Target, a DUF6471 domain-containing protein from Thiomonas (possibly one domain of it): MLRNERNPGSADGRQAIDWEREARRIIKSLMVRHDCSAKRLSLLLELQGIEIESRALSNRINRGTFSFAFFLQIARCLNVDKVDVRAISRQ

Starting design, an 86-residue minibinder: GVKEKRYVFSVEDAFKIHEVLKKIRSGEKLSSEDKSILESFVVNIAKQNGLDSPEDYARILRKLISLVKKSGVKSTFLKFILESLQ

Here is the predicted structure of the unmutated complex.
């Protein structure tokens, strides 16, 4: 059956913050800070037992369709001890 | 009206929290260690955002559990938690 999908973000006259996009930005920022390409990151992940091609990894990162566990494994691969997450809300 | 919310977390502590959240999602019983990890996480998030009352801790905890049960442990759950500090 067809679903009536509408963007609920306009209910308050404001767009909800896209947290998948923010997660993507954090990972890309970490990769830039550590001079790590998607190709290099896929190799580091493989050493941790996570097989993923660099193209597939890049697509997953760009879509923001990764789990929090995957985010943490990336951070660990980059030797990140602490992550600073910032969110901006309208209220 | 733009407000910035933030949380700084240890990657290793986040792995521990992630495992507790998976148990909550699956309905698995939490051990006393699991409860301690969860409580410490909630208090730490609250304090980093200037919230320091038992009512704030309870609100954050209820929101976290509700989000995990409804939405699962998705890639942006920490951002949901930070947004929930409203």
């Amino acid at each position: 059956m067809l679903r009536n999908e509408r963007n609920p973000g306009s209910a308050d006259g404001r767009q909800a913050i896209d947290w998948e996009r923010e997660a993507r930005r954090i990972i890309k920022s970490l990769m830039v800070r550590h001079d790590c390409s998607a190709k290099r990151l896929s190799l580091l992940l493989e050493l941790q037992g996570i097989e993923i091609e660099s193209r597939a990894l890049s697509n997953r990162i760009n879509r923001g369709t990764f789990s929090f566990a995957f985010f943490l494994q990336i951070a660990r691969c980059l030797n990140v001890d602490k992550v600073d997450v910032r969110a901006i809300s309208r209220q | 009206g733009v407000k910035e919310k933030r949380y700084v977390f240890s990657v290793e502590d986040a792995f521990k929290i992630h495992e507790v959240l998976k148990k909550i999602r699956s309905g698995e019983k939490l051990s006393s260690e699991d409860k301690s990890i969860l409580e410490s996480f909630v208090v730490n998030i609250a304090k980093q955002n200037g919230l320091d009352s038992p009512e704030d801790y309870a609100r954050i905890l209820r929101k976290l559990i509700s989000l995990v049960k409804k939405s699962g442990v998705k890639s942006t759950f920490l951002k949901f938690i930070l947004e929930s500090l409203q």

The site combines an exposed strand with a helical surface. The binder's first strand pairs, backbone to backbone, with target residues V83 to Q91. Its first helix lies against target F68, L72 and R76, and its last helix reaches target W19. Below, target residues are labelled as such, and all others belong to the binder.

Every structure and every effect on binding described here comes from computation, not experiment. Each candidate is built on the current lead, the best design so far, which is initially the starting design.

## Candidate 1: L82F

L82, in the last helix, rests against target A87. In terms of predicted binding, L82F is neither a gain nor a loss, so the lead stands. The ring touches the same alanine, while E83 stops packing against target W19. The added bulk apparently finds nothing more to cover in this setting.

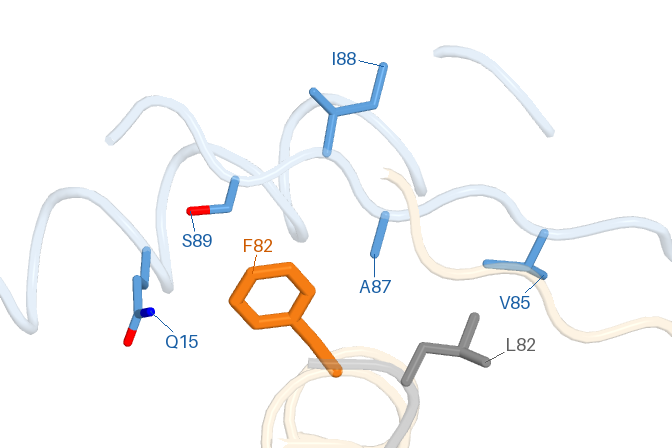
L82F near target V85, A87 and I88, with the old side chain gray, the new one orange and target residues blue. Only one of the repeated predictions is pictured each time, with dashes for its possible hydrogen bonds; the description keeps to bonds found in a majority of the models.

## Candidate 2: K3S, T76S

K3 pairs with the backbone of target S89 and leans on target Q91; T76 has no lasting contact. With both substitutions, modelled binding appears unaffected, and neither is kept. S3 gives up the Q91 contact but retains the backbone hydrogen bond, which needs no particular side chain. S76 remains uninvolved.

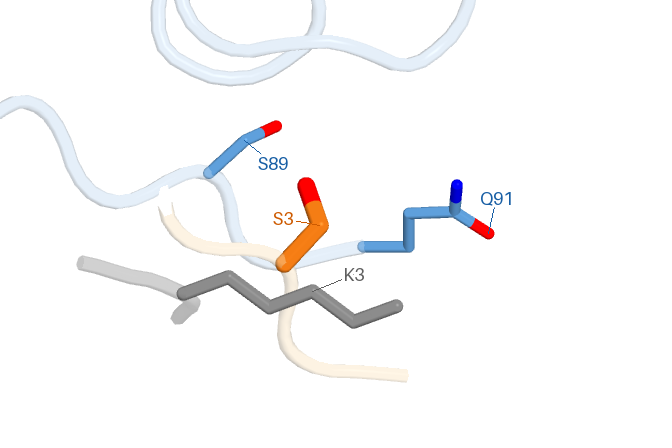
K3S beside target S89 and Q91.

## Candidate 3: K3L, S75W

The strand residue K3 changes along with S75, a loop residue hydrogen-bonded to the backbone of target F66. The computed interface is likely as good as the current lead's, which stays. L3 preserves the lysine's contacts. W75 bonds to the backbone of target W19 and lies against target A23, I26, F68, F71 and V85. It thus reaches a hydrophobic patch, although losing the F66 bond and the packing of E83 on target W19 may offset that.

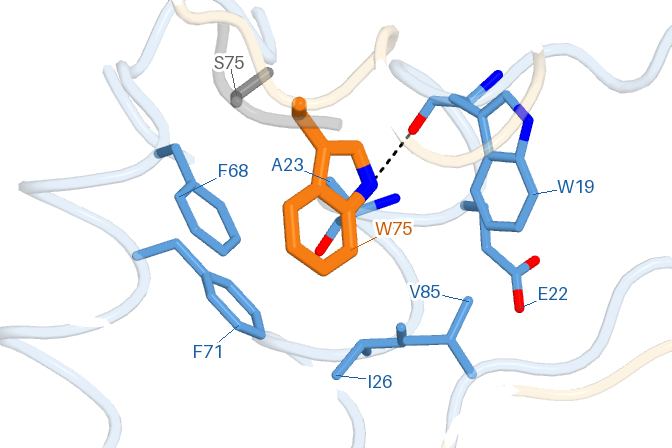
S75W among target W19, A23, I26, F68, F71 and V85.

## Candidate 4: R6Y, Y7R

R6 forms a salt bridge with target D84, and Y7 pairs with the backbone of target V85. This swap is a large step backward in predicted binding and is discarded. The binder can no longer be placed reliably, so its new contacts are unknown. Removing the charge partner of target D84 may contribute, but so may the arginine at position 7.

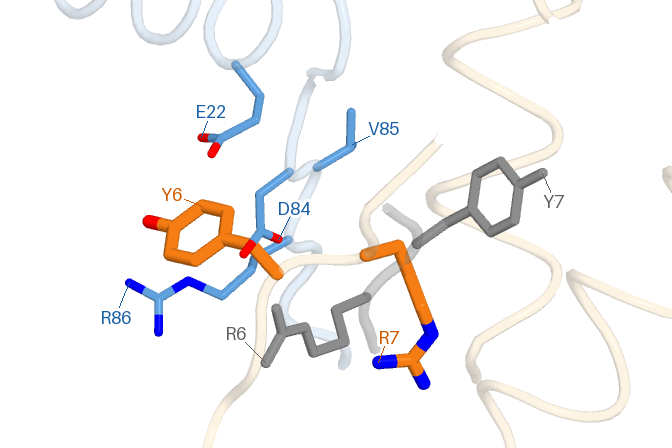
R6Y and Y7R, laid onto the earlier pose, near target D84, V85 and R86.

## Candidate 5: I60H, S75N

I60, in the third helix, has no persistent target contact, while S75 bonds to the backbone of target F66. In their place, histidine and asparagine appear to enhance modelled binding, and this becomes the current lead. H60 stays off the interface, and N75 only grazes target W19, E20 and F66. However, L82 now meets target E22, and L85 meets target A87. The last helix may have settled differently, though neither substitution can be credited alone.

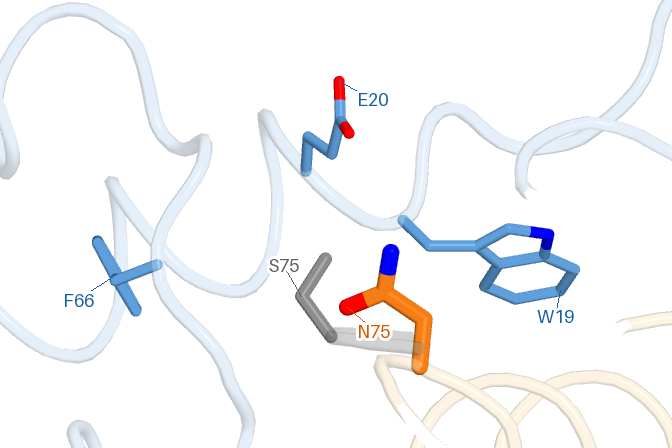
S75N near target W19, E20 and F66, with the old binder laid onto the new pose.

## Candidate 6: F15T, E83R

F15, in the first helix, covers target L72, Q73 and R76; E83 now only brushes target W19. The computed interface likely equals that of the current lead, and the pair is left behind. T15 scarcely reaches target L72 and R76, R83 makes no lasting contact, and the salt bridge from E12 to target R76 disappears. The contacts do not explain why these losses cost nothing.

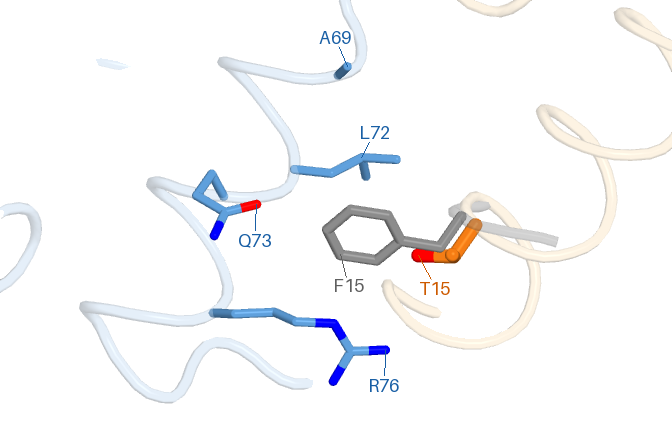
F15T facing target L72, Q73 and R76.

## Candidate 7: F15Y, L78A

F15 lies across target L72, Q73 and R76, and L78, in the last helix, touches target A23 and V85. Predicted binding takes a step backward, so the lead is unchanged. Y15 keeps most of its packing and adds hydrogen bonds to the backbone of target L72 and Q73. A78 touches only target W19. Withdrawing leucine from the hydrophobic patch is a plausible cause, although burying the tyrosine hydroxyl could also cost something.

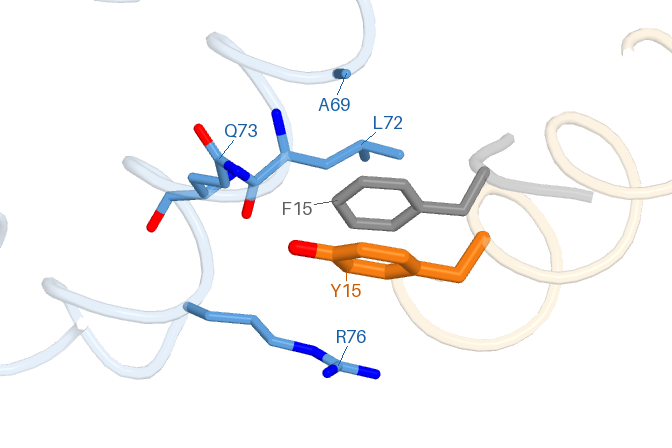
F15Y beside target L72, Q73 and R76.

## Candidate 8: F15V, F77V, E83Y

Besides F15 on target L72, Q73 and R76, this changes F77, which sits on target F68, and E83, at the edge of target W19. Modelled binding appears diminished, and all three substitutions are dropped. V15 retains only target L72, V77 still meets target F68, and Y83 reaches target I17 and W19. A14 and H18 also lose contacts. Since a small residue at 15 was tolerated earlier, shrinking two rings at once may be the difficulty.

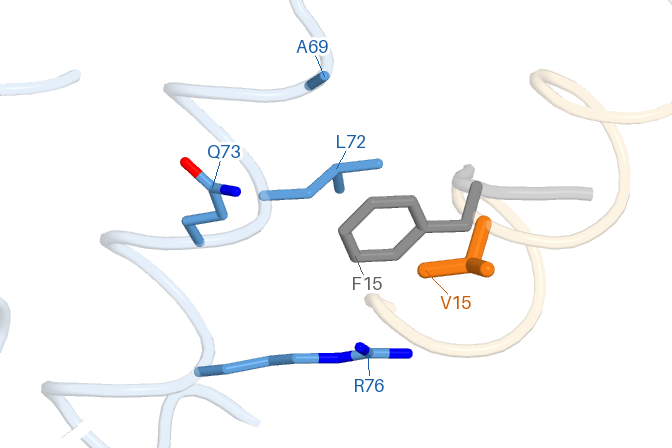
F15V opposite target A69, L72, Q73 and R76.

## Candidate 9: R25G

R25, in the first helix, has no stable contact with the target. The computed interface for R25G is likely equal to the current lead's, and arginine stays. Glycine makes no contact either, and L85 gains one with target V85. Position 25 seems to matter little to the interface.

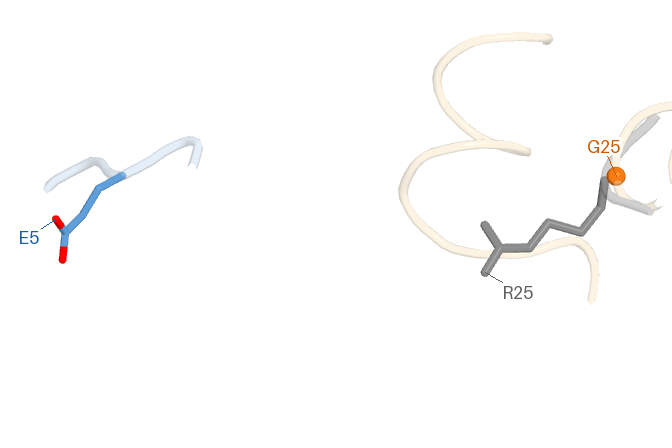
R25G shown with target E5.

## Candidate 10: G1S, L78F, L82F

G1 pairs with the backbone of target Q91. L78 touches target A23 and V85, and L82 by now touches target I17, W19, E22 and V85. In predicted binding, the trio is an improvement and becomes the current lead.

S1 keeps the backbone bond. F78 extends to target I26, F68 and F71 while retaining the leucine's partners, and F82 lies against target D18, W19 and E22. Fuller coverage of the hydrophobic patch by F78 is an attractive explanation. L82F alone was neutral, but in a different background, so its share remains open.

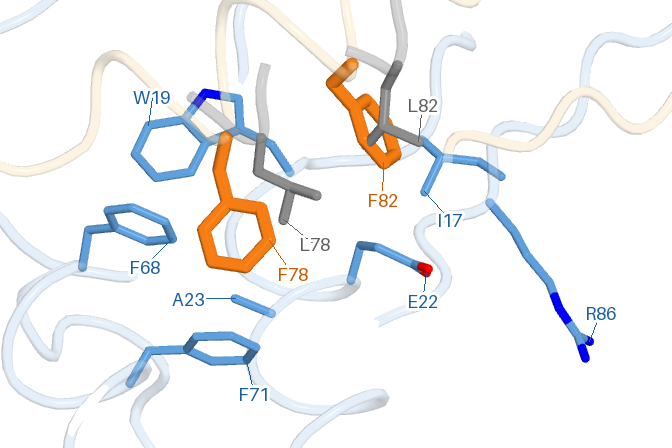
L82F and L78F near target W19, E22, A23, F68 and F71.

## Candidate 11: K3Y, F82N, Q86L

K3 pairs with target S89, F82 covers target D18, W19 and E22, and the terminal Q86 skims target A87. With these substitutions, modelled binding appears weaker, and the lead holds. Y3 keeps the backbone bond, N82 touches only target I17, and L86 has no lasting partner. K74 also loses its backbone bond to target F68. Position 3 has been tolerant, so the small, polar residue at 82 is the likelier cause.

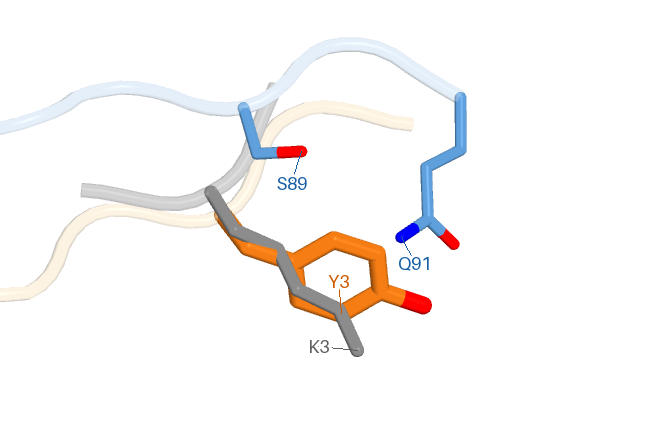
K3Y beside target S89 and Q91.

## Candidate 12: K74M, F77Y

The loop residue K74 rests on target S67 and bonds to the backbone of target F68, whose ring neighbours F77. The computed interface is likely worse than the current lead's, and the pair is not kept. M74 contacts target F66, S67 and F68 but lacks the backbone bond, while Y77 still meets target F68. Extra packing may not compensate for a bond that anchors the loop, though the added hydroxyl could also be responsible.

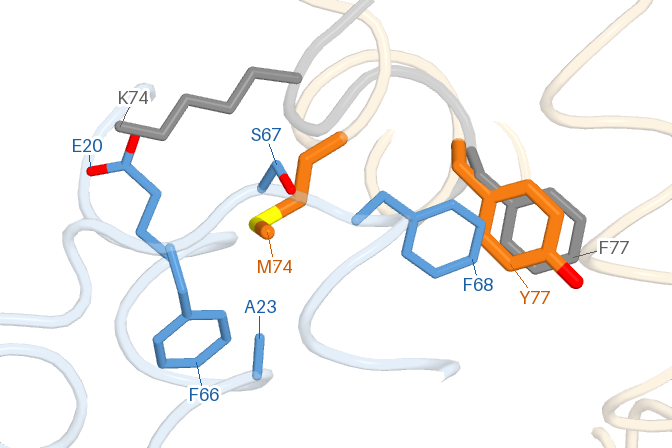
K74M and F77Y near target F66, S67 and F68, with the old binder laid onto the new pose.

## Candidate 13: S1P, E4A

S1 pairs with target Q91, while E4 lies against target R86 and I88 and forms a salt bridge with that arginine. Predicted binding declines, so neither substitution carries forward. P1 loses the backbone bond and only brushes target Q91; A4 hardly reaches target A87 and I88. Proline suits strands poorly and alanine offers little surface, so either could loosen this end of the pairing.

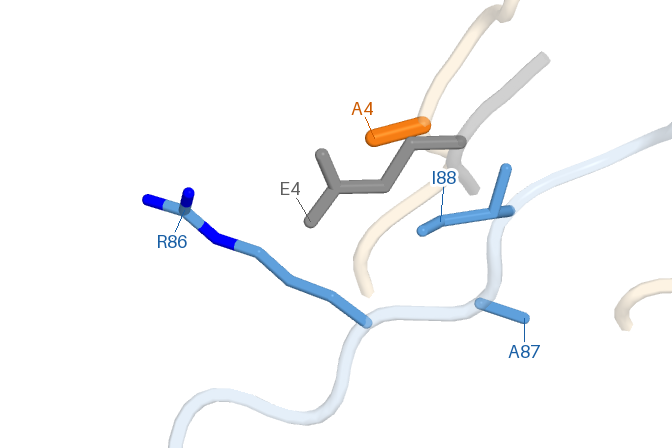
E4A near target R86, A87 and I88.

## Candidate 14: E4I, S71E

E4 is the charge partner of target R86 and also touches target I88; S71, in the third helix, has no regular contact. With both replaced, modelled binding appears enhanced, giving a new lead. I4 packs against target R86, and E71 stays clear of the interface. The salt bridge is therefore dispensable here. Isoleucine favors strands and can cover the arginine's aliphatic stem, which may help, although an indirect effect of E71 is possible.

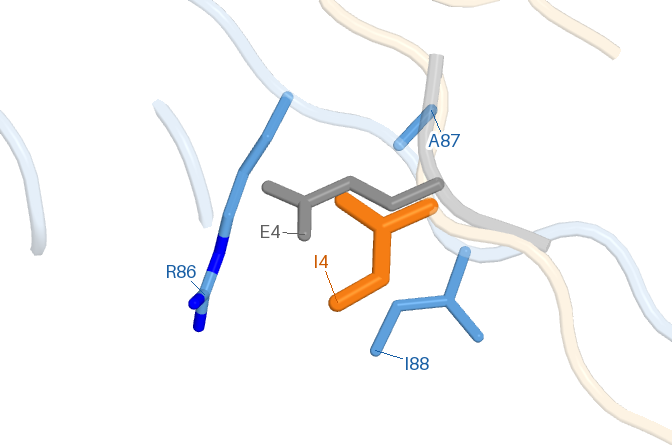
E4I alongside target R86, A87 and I88.

## Candidate 15: E12R, F82D

E12 forms a salt bridge with target R76, and F82 contacts target D18, W19, E22 and A87. The computed interface is likely far worse than the current lead's, and the candidate is set aside. R12 finds no partner. D82 touches target W19 and gains a salt bridge with target R14, but loses the ring's other contacts. Both substitutions put like charges near each other, R12 by target R76 and D82 by target D18 and E22, which may compound the lost packing.

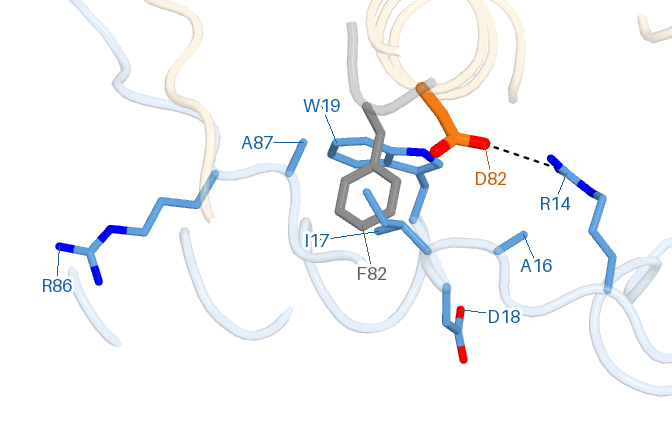
F82D near target R14, D18 and W19.

## Candidate 16: S10E, F82S

S10, at the end of the strand, lightly touches target D81 and K82, while F82 spans target D18, W19, E22 and A87. In predicted binding, the pair is a large step backward, and the lead remains. E10 packs against target K82, but S82 has no lasting contact, and K79 leaves target W19. Uncovering the surface around that tryptophan probably explains much of the loss.

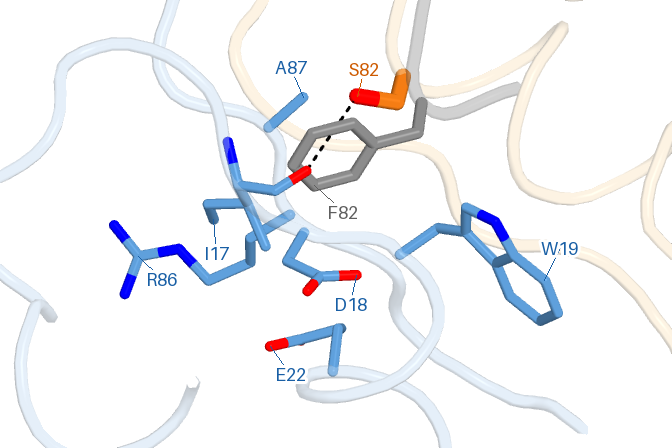
F82S facing target D18, W19, E22 and A87.

## Candidate 17: I4K, Y7L

I4 rests on target R86, and Y7 pairs with the backbone of target V85. Modelled binding appears reduced with these substitutions, and both are dropped. L7 keeps its backbone bond, but K4 loses contact, and the bonds from S1 and K3 to target Q91 and S89 vanish. Repulsion between K4 and target R86 may peel away the strand's end, though Y7L could contribute.

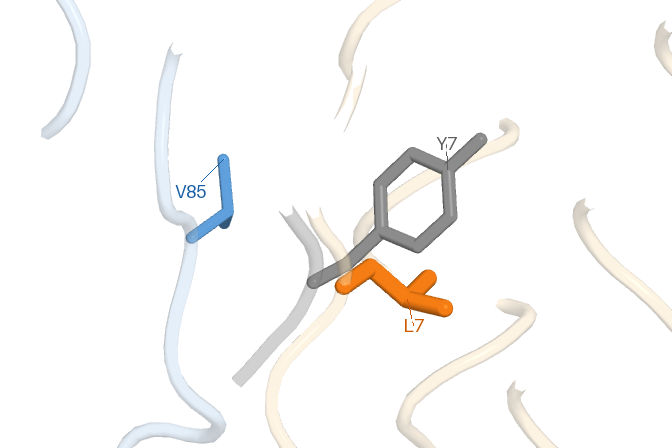
Y7L next to target V85.

## Candidate 18: A14M

A14, in the first helix, touches target F68 and L72. The computed interface for A14M is likely far better than the current lead's, and it takes over as lead. Methionine contacts target F68, F71 and V83. Nearby contacts shift, with H18 gaining target L72 and F9 no longer packing against target V83. Here the credit belongs to one substitution. The long, flexible, nonpolar side chain probably fills space between the target's helix and strand that alanine cannot reach.

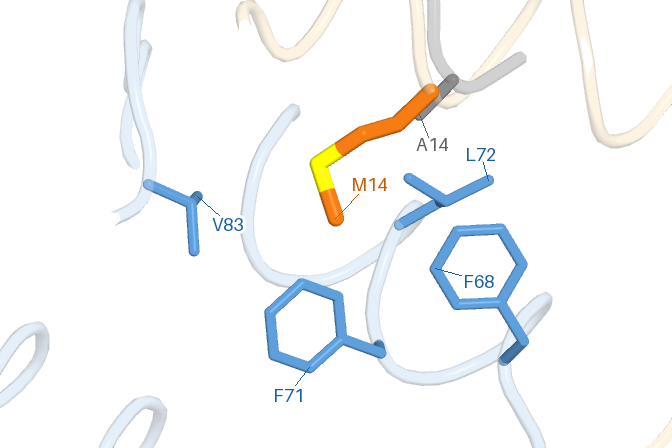
A14M among target F68, F71, L72 and V83.

## Candidate 19: N75L, F82M

N75 lies against target W19, and F82 covers target D18, W19, E22, A87 and I88. Predicted binding falls sharply, so the lead is retained. L75 still meets target W19, and M82 loses only target I88. These modest changes do not explain so large a drop. The loop may prefer asparagine, or position 82 a rigid ring.

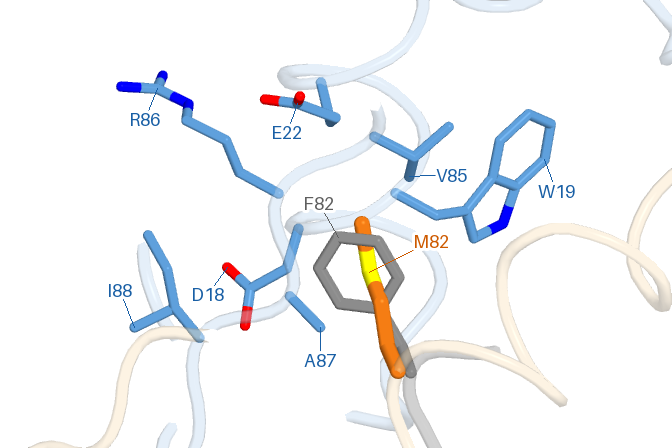
F82M near target D18, W19, E22, A87 and I88.

## The resulting design

The best design overall is candidate 18, which carries G1S, E4I, A14M, I60H, S71E, S75N, L78F and L82F. It has a confidently modelled interface and is predicted to bind far better than the start.

Final sequence: SVKIKRYVFSVEDMFKIHEVLKKIRSGEKLSSEDKSILESFVVNIAKQNGLDSPEDYARHLRKLISLVKKEGVKNTFFKFIFESLQ

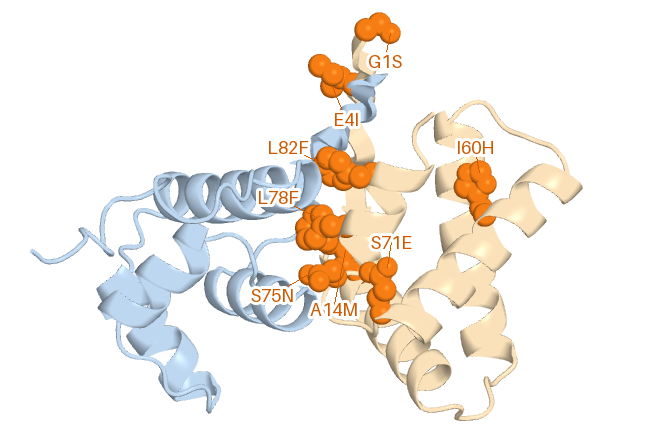
The whole final complex, with the target pale blue, the binder pale orange and side chains that differ from the start as orange spheres.

## What this target wants

The predictions favor an unbroken strand pairing, from binder positions 1, 3, 5, 7 and 9 to target Q91, S89, A87, V85 and V83. Position 3 accepts varied side chains. The preferred designs keep R6 opposite target D84, Y7 beside it and a strand-forming isoleucine at 4.

Beside the strand, they favor large nonpolar side chains: methionine at 14 against target F68, F71 and V83, phenylalanine at 78 in the patch around target A23, I26 and F71, and phenylalanine at 82 by target W19. The evidence is clearest for M14, which is tested alone. F77 and the loop residues K74 and N75 are worth preserving, while position 15 is less certain.

The features to avoid, each inferred from combined substitutions, are small or polar residues at 82, alanine at 78, proline at the strand's start, and positive charges facing target R76 or R86.